The target is the thiamine biosynthesis protein ThiS from Cloacibacillus sp. An23.

Target sequence: MRNLKIVLNGEAFDCPDGTTLLGLIRLRGLAPERVAAEAGGAIVRRSDFGSFVLSPGERVELVHFVGGG

Starting antibody Fv, numbered sequentially along each chain: VH: QVQLQQSGPGLVKPSQTLSLTCGISGDSVSKSRVMWNWLRQSPSRGLEWLGRTYLLLLWLNDYAVSMKSRITINPDTSRNQFSLQLNSVTPEDTAVYYCARTTQPNEGNEIKQPLVWGRGTLVTVSS VL: QSVLTQPPSASGTPGQRVTISCSGSSSDIDPDSINWYQQVPGKPPKLLIYYGDKRPSGVSDRFSGSKSGTSASLAISGLQSEDEADYYCEALDFKTYSVVFGGGTKLTVL

Predicted starting complex, target first:
């Protein structure tokens, strides 16, 4: 079984091998247009979410906008 | 635990810049996955979100479309605070101004304090 | 221009259940993003409900949220005199990425 282990918002997270940042956001049930993301040591532009393939041990930080509250 | 304390002048003349500061205790302005917001409330416009700042690798801002040309929100990490500057004010900018801290809730799970508001500061724009 | 529409007022007697509606003017408002706030005069708003139906720690289970299509509702069961306040809904506007508030509902406890 090909599983990828990453660190998502400071916690271990398992996802399929070949998962993109867009795929990860959708696995979390989030709308990509409401998310700001840091991965690979850089802020990833929203237009690049679908082409950013996660690496083993990738550290991903997601900020999800939920209105003012 | 987290508390926000606002300061700034309560009276501003038209065409000048409105400046407010929000001090933070019990948290760091640089904390990841936390957003620092400014809002205002007036009888004529109700409750309005003005913008936010947050740290994600670098400091980022989101501003209300109606405010983009006049607003700046800046963190001050050394004083653990963040500020609002609103240029070219008119009497329609008279309002109670609030700062607020929002946090990202876990994956639909319960969160204890997703939102903390300051007490509010009345700013009157009048000649 | 996205608008969140609330009734300007609502009323009930102690012990009753009251609902307050919130509906978006367009599909740019996602009801799963709707939050509800209580504001007692002289104080800042307090979060009651987030993500349409979730309740933060410390908020009474007399407050509940629900969602359907492009609208949401706040329900207050077992109405009490201290529930007399203004209530606001709020959501993210996908088109502008701005936070939008409803006009507020003044709840009177008779």
């Amino acid at each position: 079984m090909r599983n990828l282990k990453i660190v998502l918002n400071g916690e271990a997270f398992d996802c399929p091998d070949g998962t993109t940042l867009l795929g990860l956001i959708r696995l979390r049930g989030l709308a990509p247009e409401r998310v700001a993301a840091e991965a690979g040591g850089a802020i990833v532009r929203r237009s690049d979410f679908g082409s950013f393939v996660l690496s083993p041990g990738e550290r991903v930080e997601l900020v999800h906008f939920v209105g003012g509250g | 635990q987290v508390q926000l304390q606002q300061s700034g002048p309560g009276l501003v003349k038209p065409s000048q810049t409105l400046s407010l500061t929000c001090g933070i205790s019990g948290d760091s302005v640089s904390k990841s996955r936390v957003m620092w917001n400014w809002l205002r409330q007036s009888p004529s416009r109700g409750l309005e979100w003005l913008g936010r700042t947050y740290l994600l690798l670098l400091w980022l801002n989101d501003y209300a479309v109606s405010m983009k040309s006049r607003i700046t929100i800046n963190p001050d990490t050394s004083r653990n605070q963040f500020s609002l500057q609103l240029n070219s004010v008119t009497p329609e900018d008279t309002a109670v101004y609030y700062c607020a801290r929002t946090t990202q809730p876990n994956e639909g799970n319960e969160i204890k304090q997703p939102l903390v508001w300051g007490r509010g500061t009345l700013v009157t724009v009048s000649s | 221009q996205s608008v969140l529409t609330q009734p300007p007022s609502a009323s009930g007697t102690p012990g009753q259940r009251v609902t307050i509606s919130c509906s978006g003017s367009s599909s740019d408002i996602d009801p799963d993003s709707i939050n509800w706030y209580q504001q007692v005069p002289g104080k800042p708003p307090k979060l009651l409900i987030y993500y349409g139906d979730k309740r933060p720690s410390g908020v009474s289970d007399r407050f509940s949220g629900s969602k359907s299509g492009t609208s949401a509702s706040l329900a207050i069961s077992g109405l009490q005199s201290e529930d007399e306040a203004d209530y606001y809904c709020e959501a993210l506007d996908f088109k502008t990425y701005s936070v939008v508030f409803g006009g507020g509902t003044k709840l009177t406890v008779l």

All structures and effects on binding here are a prediction model's estimates, presumably reasonable but never measured.

The first step, VH Q104S/E107I in CDR-H3, ranks higher than the starting design and becomes the incumbent. The model cannot place the starting Fv reliably, but now VH Ser104 lies against the target's Val63 and His64 and hydrogen-bonds to the His64 backbone, while VH Ile107 packs against Arg28 and Leu30. (Residues without a VH or VL label are the target's.) A short hydroxyl beside a strand and a hydrophobic group beside a leucine both make chemical sense, but neither mutation can be credited alone.

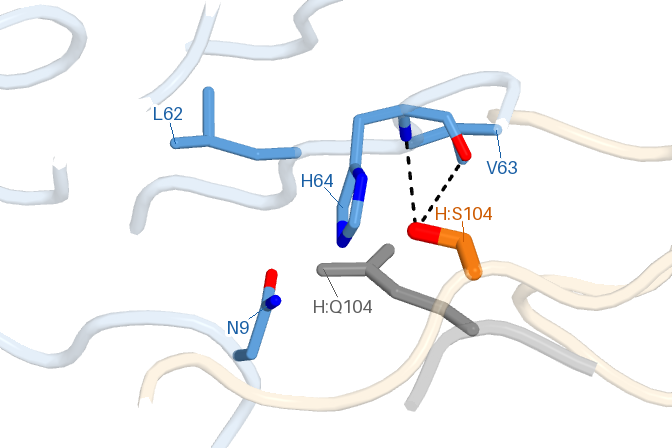
VH Q104S near Asn9, Leu62, Val63 and His64, with the old side chain gray, the new one orange and target residues blue. Throughout, dashed lines are the polar contacts of just the one model drawn; the text goes by what most predictions agree on, which may be fewer bonds.

VH T102N leaves the ranking about where it was, so the threonine stays. VH Thr102 only grazes Gly67 and Gly69 in the target's C-terminal tail, whereas asparagine hydrogen-bonds to the backbone of Val66 and Gly67 and rests on Val66. VH Ile107 also picks up Leu8, but VH Trp49 loses its hydrogen bond to the Gly68 backbone, which may cancel the gains.

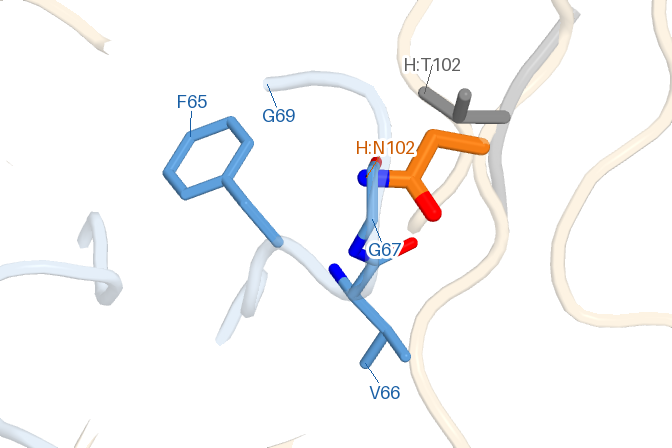
VH T102N with Phe65, Val66, Gly67 and Gly69.

VH I107P is computed to be neutral and is not kept. Proline retains the isoleucine's contact with Arg28 but not with Leu30, and VH Pro105 comes away from His64. The Leu30 contact therefore seems dispensable.

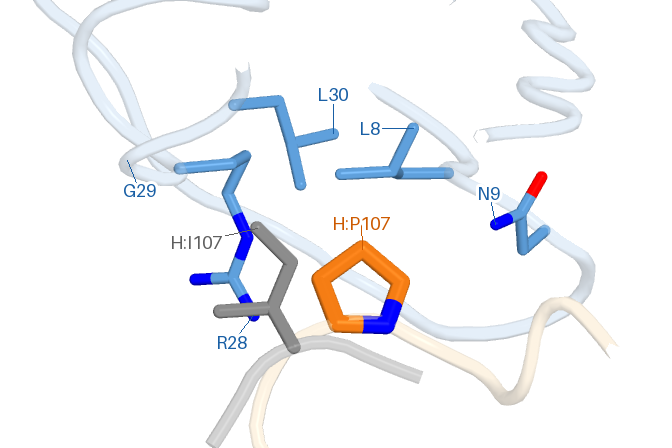
VH I107P with Leu8, Asn9, Arg28, Gly29 and Leu30.

With VH T103F, the design ranks level with the incumbent, which stands. The threonine brushes His64 and Val66, while the larger ring finds no lasting partner on the target. A new hydrogen bond from the VH Ile107 backbone to Arg28 brings no evident benefit.

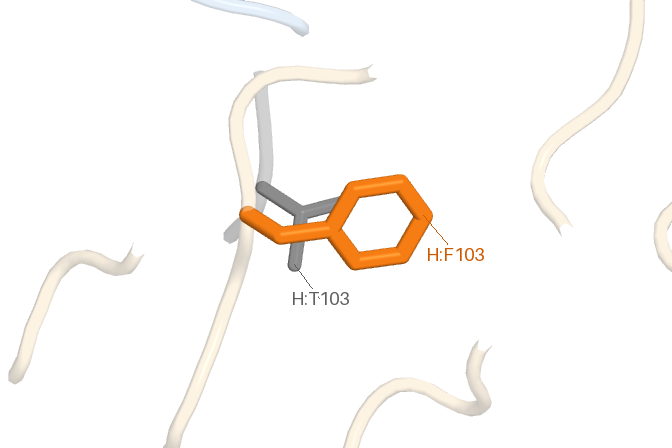
VH T103F, with no target residue close enough to draw.

VH T102V is expected neither to help nor to hurt, and is set aside. Valine has much the same shape as threonine and is just as loosely engaged, skimming Val66 and Gly67 in place of Gly67 and Gly69. VH Ile111 loses its packing against Val66. The threonine hydroxyl appears unnecessary here.

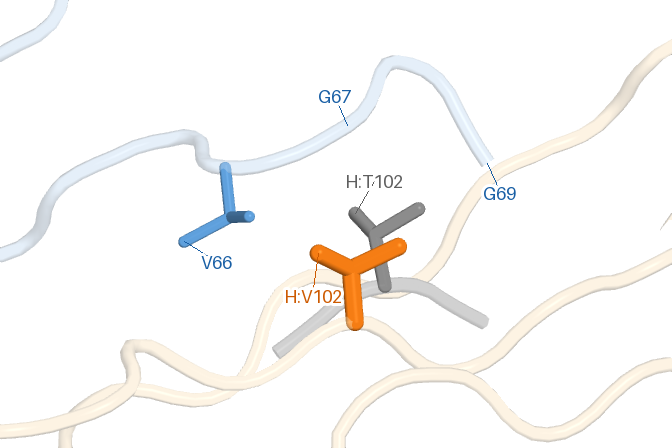
VH T102V with Val66, Gly67 and Gly69.

The charge reversal VH R101E makes little difference to the ranking and is dropped. Neither side chain keeps in contact with the target, which probably explains the indifference to charge. Elsewhere, VH Ile107 gains a contact with Leu8.

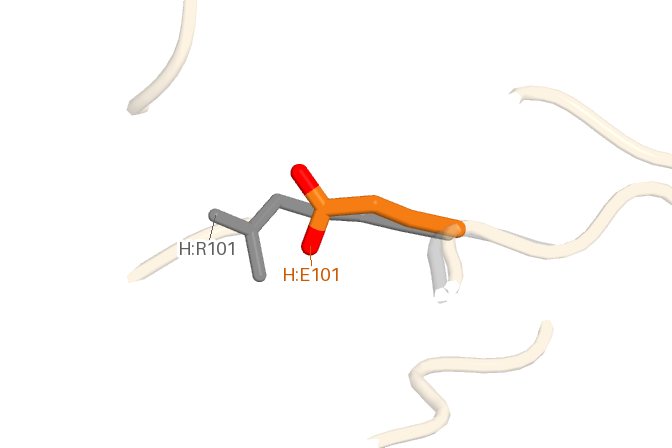
VH R101E, with no target residue near enough to show.

After VH T103I, the modelled interface is about as good as before, and the incumbent remains. Isoleucine, like threonine, makes only glancing contact with His64 and Val66. Taken with the phenylalanine result, this suggests that extra hydrophobic bulk has nothing to fill here.

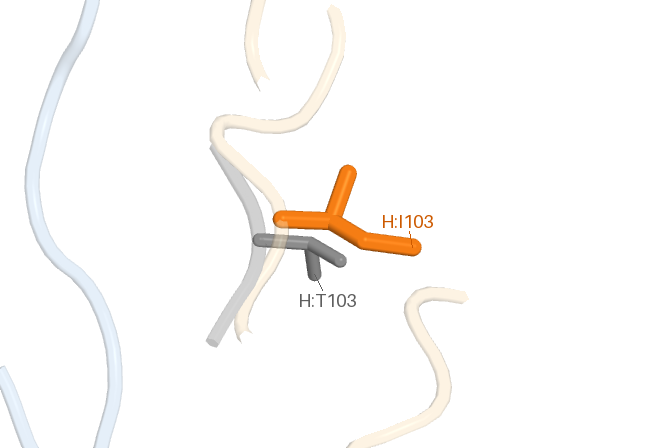
VH T103I, with no target residue within drawing range.

The framework mutation VL Y50R ranks lower and is discarded. The tyrosine packs against Val66, and with arginine the model no longer settles on a binding mode. A flexible, charged side chain is plausibly a poor replacement for a ring against this hydrophobic residue.

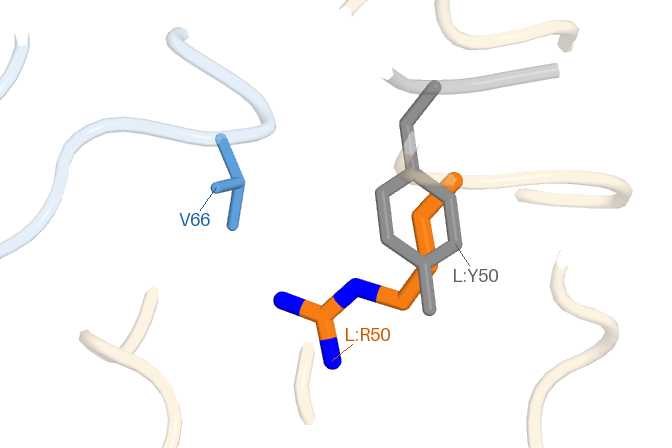
VL Y50R with Val66.

VH T102Q together with VL E90W is far less likely to bind, by the model, and neither is retained. In the incumbent, VL Glu90 in CDR-L3 forms a salt bridge with Arg34 and a hydrogen bond to the Gly68 backbone, while VH Thr102 lightly touches the tail. The variant has no reliable placement. Losing the acid and crowding the tail with tryptophan is a reasonable suspect, since VH position 102 tolerates asparagine and valine, but the glutamine may contribute too.

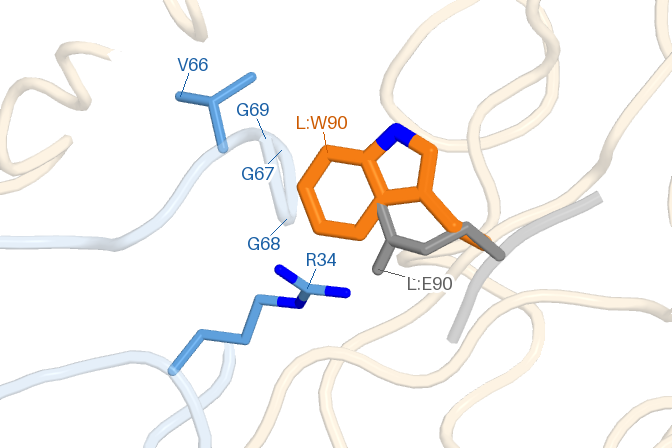
VL E90W, laid onto the incumbent's pose, with Arg34, Val66, Gly67, Gly68 and Gly69.

VL S33W in CDR-L1 ranks about the same and is not adopted. The serine packs against Arg34 and hydrogen-bonds to it through both backbone and side chain, whereas tryptophan lies on Leu30 and Ala31. The VH Ile107 backbone gains a hydrogen bond to Arg28, and VH Pro105 leaves Val66. This looks like an even exchange of polar contacts for hydrophobic ones.

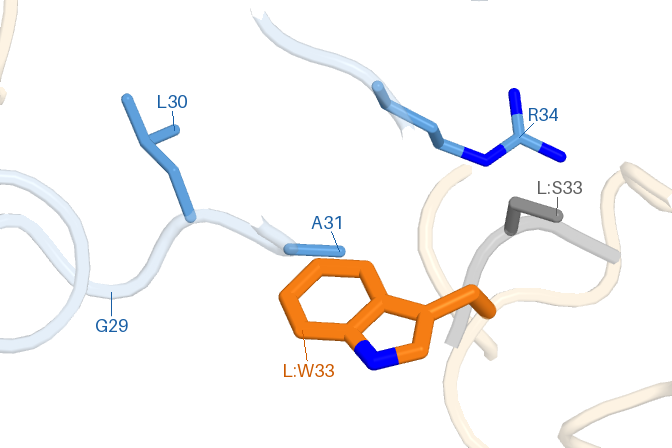
VL S33W with Gly29, Leu30, Ala31 and Arg34.

With VH L115P at the base of CDR-H3, the modelled interface improves, and this design becomes the incumbent. The leucine has no steady partner, and the proline only just reaches Gly67. VL Tyr51 gains packing against His64, while VH Pro105 loses its backbone hydrogen bond to His64 and VH Ile107 leaves Arg28. These contacts do not clearly explain the gain; proline may help by restricting the loop's shape.

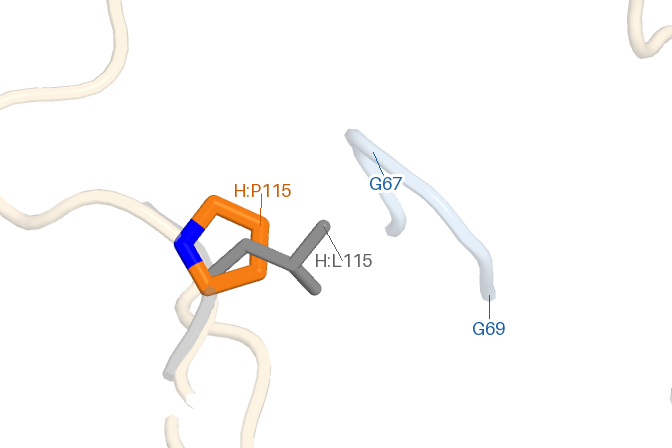
VH L115P with Gly67 and Gly69.

VL F94K in CDR-L3 is expected to help and is carried forward. Both side chains pack against Glu33, but lysine offers that acid a complementary charge, a likely advantage even though no salt bridge is modelled. VH Thr102 and VH Pro115 now pack against Gly67, and VH Asn109 hydrogen-bonds to the Gly29 backbone, while VL Glu90 loses its bond to Gly68.

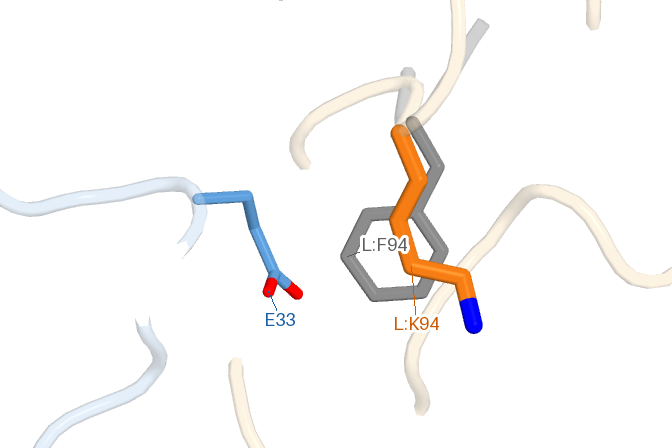
VL F94K with Glu33.

VH L56W in CDR-H2 is computed to be strongly unfavorable, so the leucine stays. It nestles against the target's strands, touching Ala36, Ala37, Glu38 and Val63 as well as the loop residue Ile43. With tryptophan the model cannot dock the Fv with confidence, probably because the ring is too large for a site that leucine already fills.

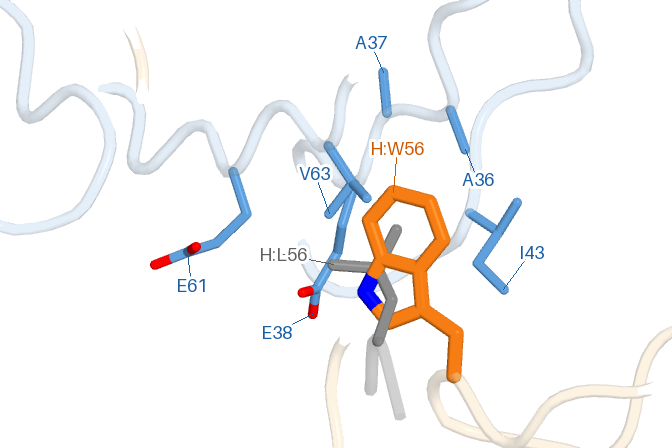
VH L56W with Ala36, Ala37, Glu38, Ile43, Glu61 and Val63.

Next door, VH L57G is expected to hurt and is not taken up. The leucine covers Glu38, Ala42 and Ile43, while glycine keeps only a faint contact with Glu38. VH Arg52 also ends up near the like-charged Arg46, VH Asn109 loses its bond to Gly29, and VL Tyr51 comes off Ala31. The lost hydrophobic cover is the simplest explanation, perhaps along with a looser loop.

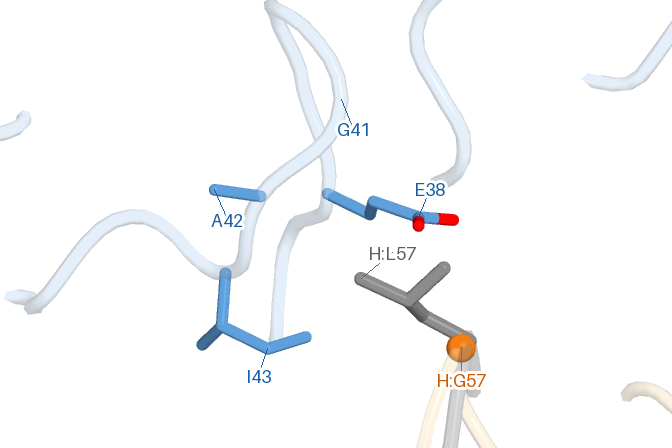
VH L57G with Glu38, Gly41, Ala42 and Ile43.

With VH M35Y in CDR-H1, the modelled interface deteriorates sharply, and the incumbent is unchanged. Methionine packs against Val63 and Phe65, while the tyrosine variant has no dependable pose. A flexible chain can presumably adapt to these hydrophobic neighbors in a way that a rigid, bulkier ring cannot.

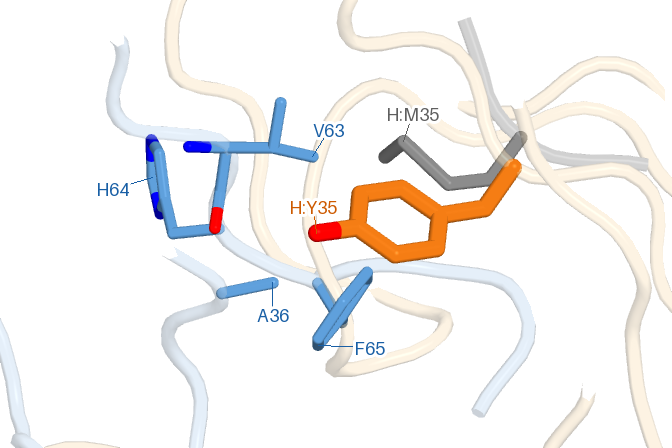
VH M35Y, laid onto the incumbent's pose, with Ala36, Val63, His64 and Phe65.

VL V99E in CDR-L3 is more likely to bind, by the model, and becomes the incumbent. Valine touches Gly69, whereas glutamate forms a salt bridge with Arg34 and lies along Gly67 and Gly68. The tail seems to shift: VH Asn37 and VH Trp49 now pack against Gly68, VH Trp49 and VH Arg52 release Gly69, and VH Thr102 leaves Gly67. VH Arg33 also gains a hydrogen bond to the Leu62 backbone. The new charge pair is the likeliest source of the gain, though the rearrangement may share in it.

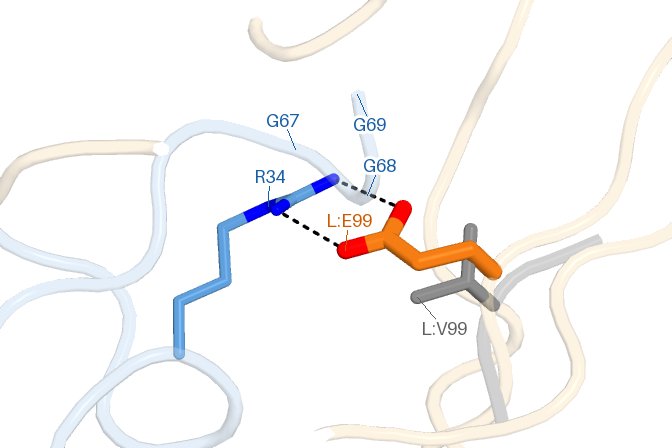
VL V99E with Arg34, Gly67, Gly68 and Gly69.

The best design overall carries VH Q104S/E107I/L115P and VL F94K/V99E. It ranks far higher than the start and has a confidently predicted interface.

Final sequences: VH: QVQLQQSGPGLVKPSQTLSLTCGISGDSVSKSRVMWNWLRQSPSRGLEWLGRTYLLLLWLNDYAVSMKSRITINPDTSRNQFSLQLNSVTPEDTAVYYCARTTSPNIGNEIKQPPVWGRGTLVTVSS VL: QSVLTQPPSASGTPGQRVTISCSGSSSDIDPDSINWYQQVPGKPPKLLIYYGDKRPSGVSDRFSGSKSGTSASLAISGLQSEDEADYYCEALDKKTYSEVFGGGTKLTVL

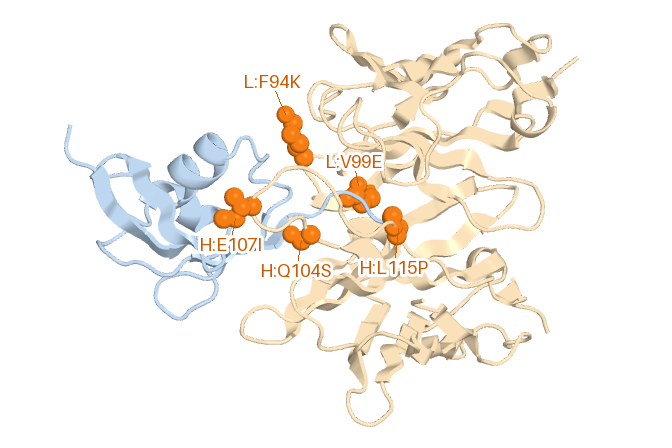
The final complex, with the target pale blue, the binder pale orange and the side chains that differ from the start as orange spheres.

For this target, the predictions favor a binder that holds the C-terminal tail between VH and VL and covers the neighboring strands. Val66 sits against VL Tyr50, VH Pro105 and VH Ile111. The tail's glycines have no side chains to grip, so they are held by close packing, as from VH Pro115, and by backbone hydrogen bonds, with VL Glu90 bonding to Gly68 and VH Trp117 and VL Tyr37 to Gly69.

On and beside the strands, the model prefers medium-sized, nonaromatic hydrophobic side chains: VH Leu56 over Ala36 and Val63, VH Leu57 over Ala42 and Ile43, and VH Met35 against Phe65. The small, polar VH Ser104 bonds to the His64 backbone, although its benefit is seen only jointly with VH E107I. Complementary charges are also favored, with VL Glu99 at Arg34 and VL Lys94 beside Glu33, and the model pairs VH Arg33 with Glu61.

The predictions argue against large rings at VH 35 and 56, removing the side chain at VH 57, arginine at VL 50 and, less certainly, tryptophan in place of VL Glu90. The single mutations tried at VH 101, 102, 103 and 107 and at VL 33 bring little computed change, even when they add contacts.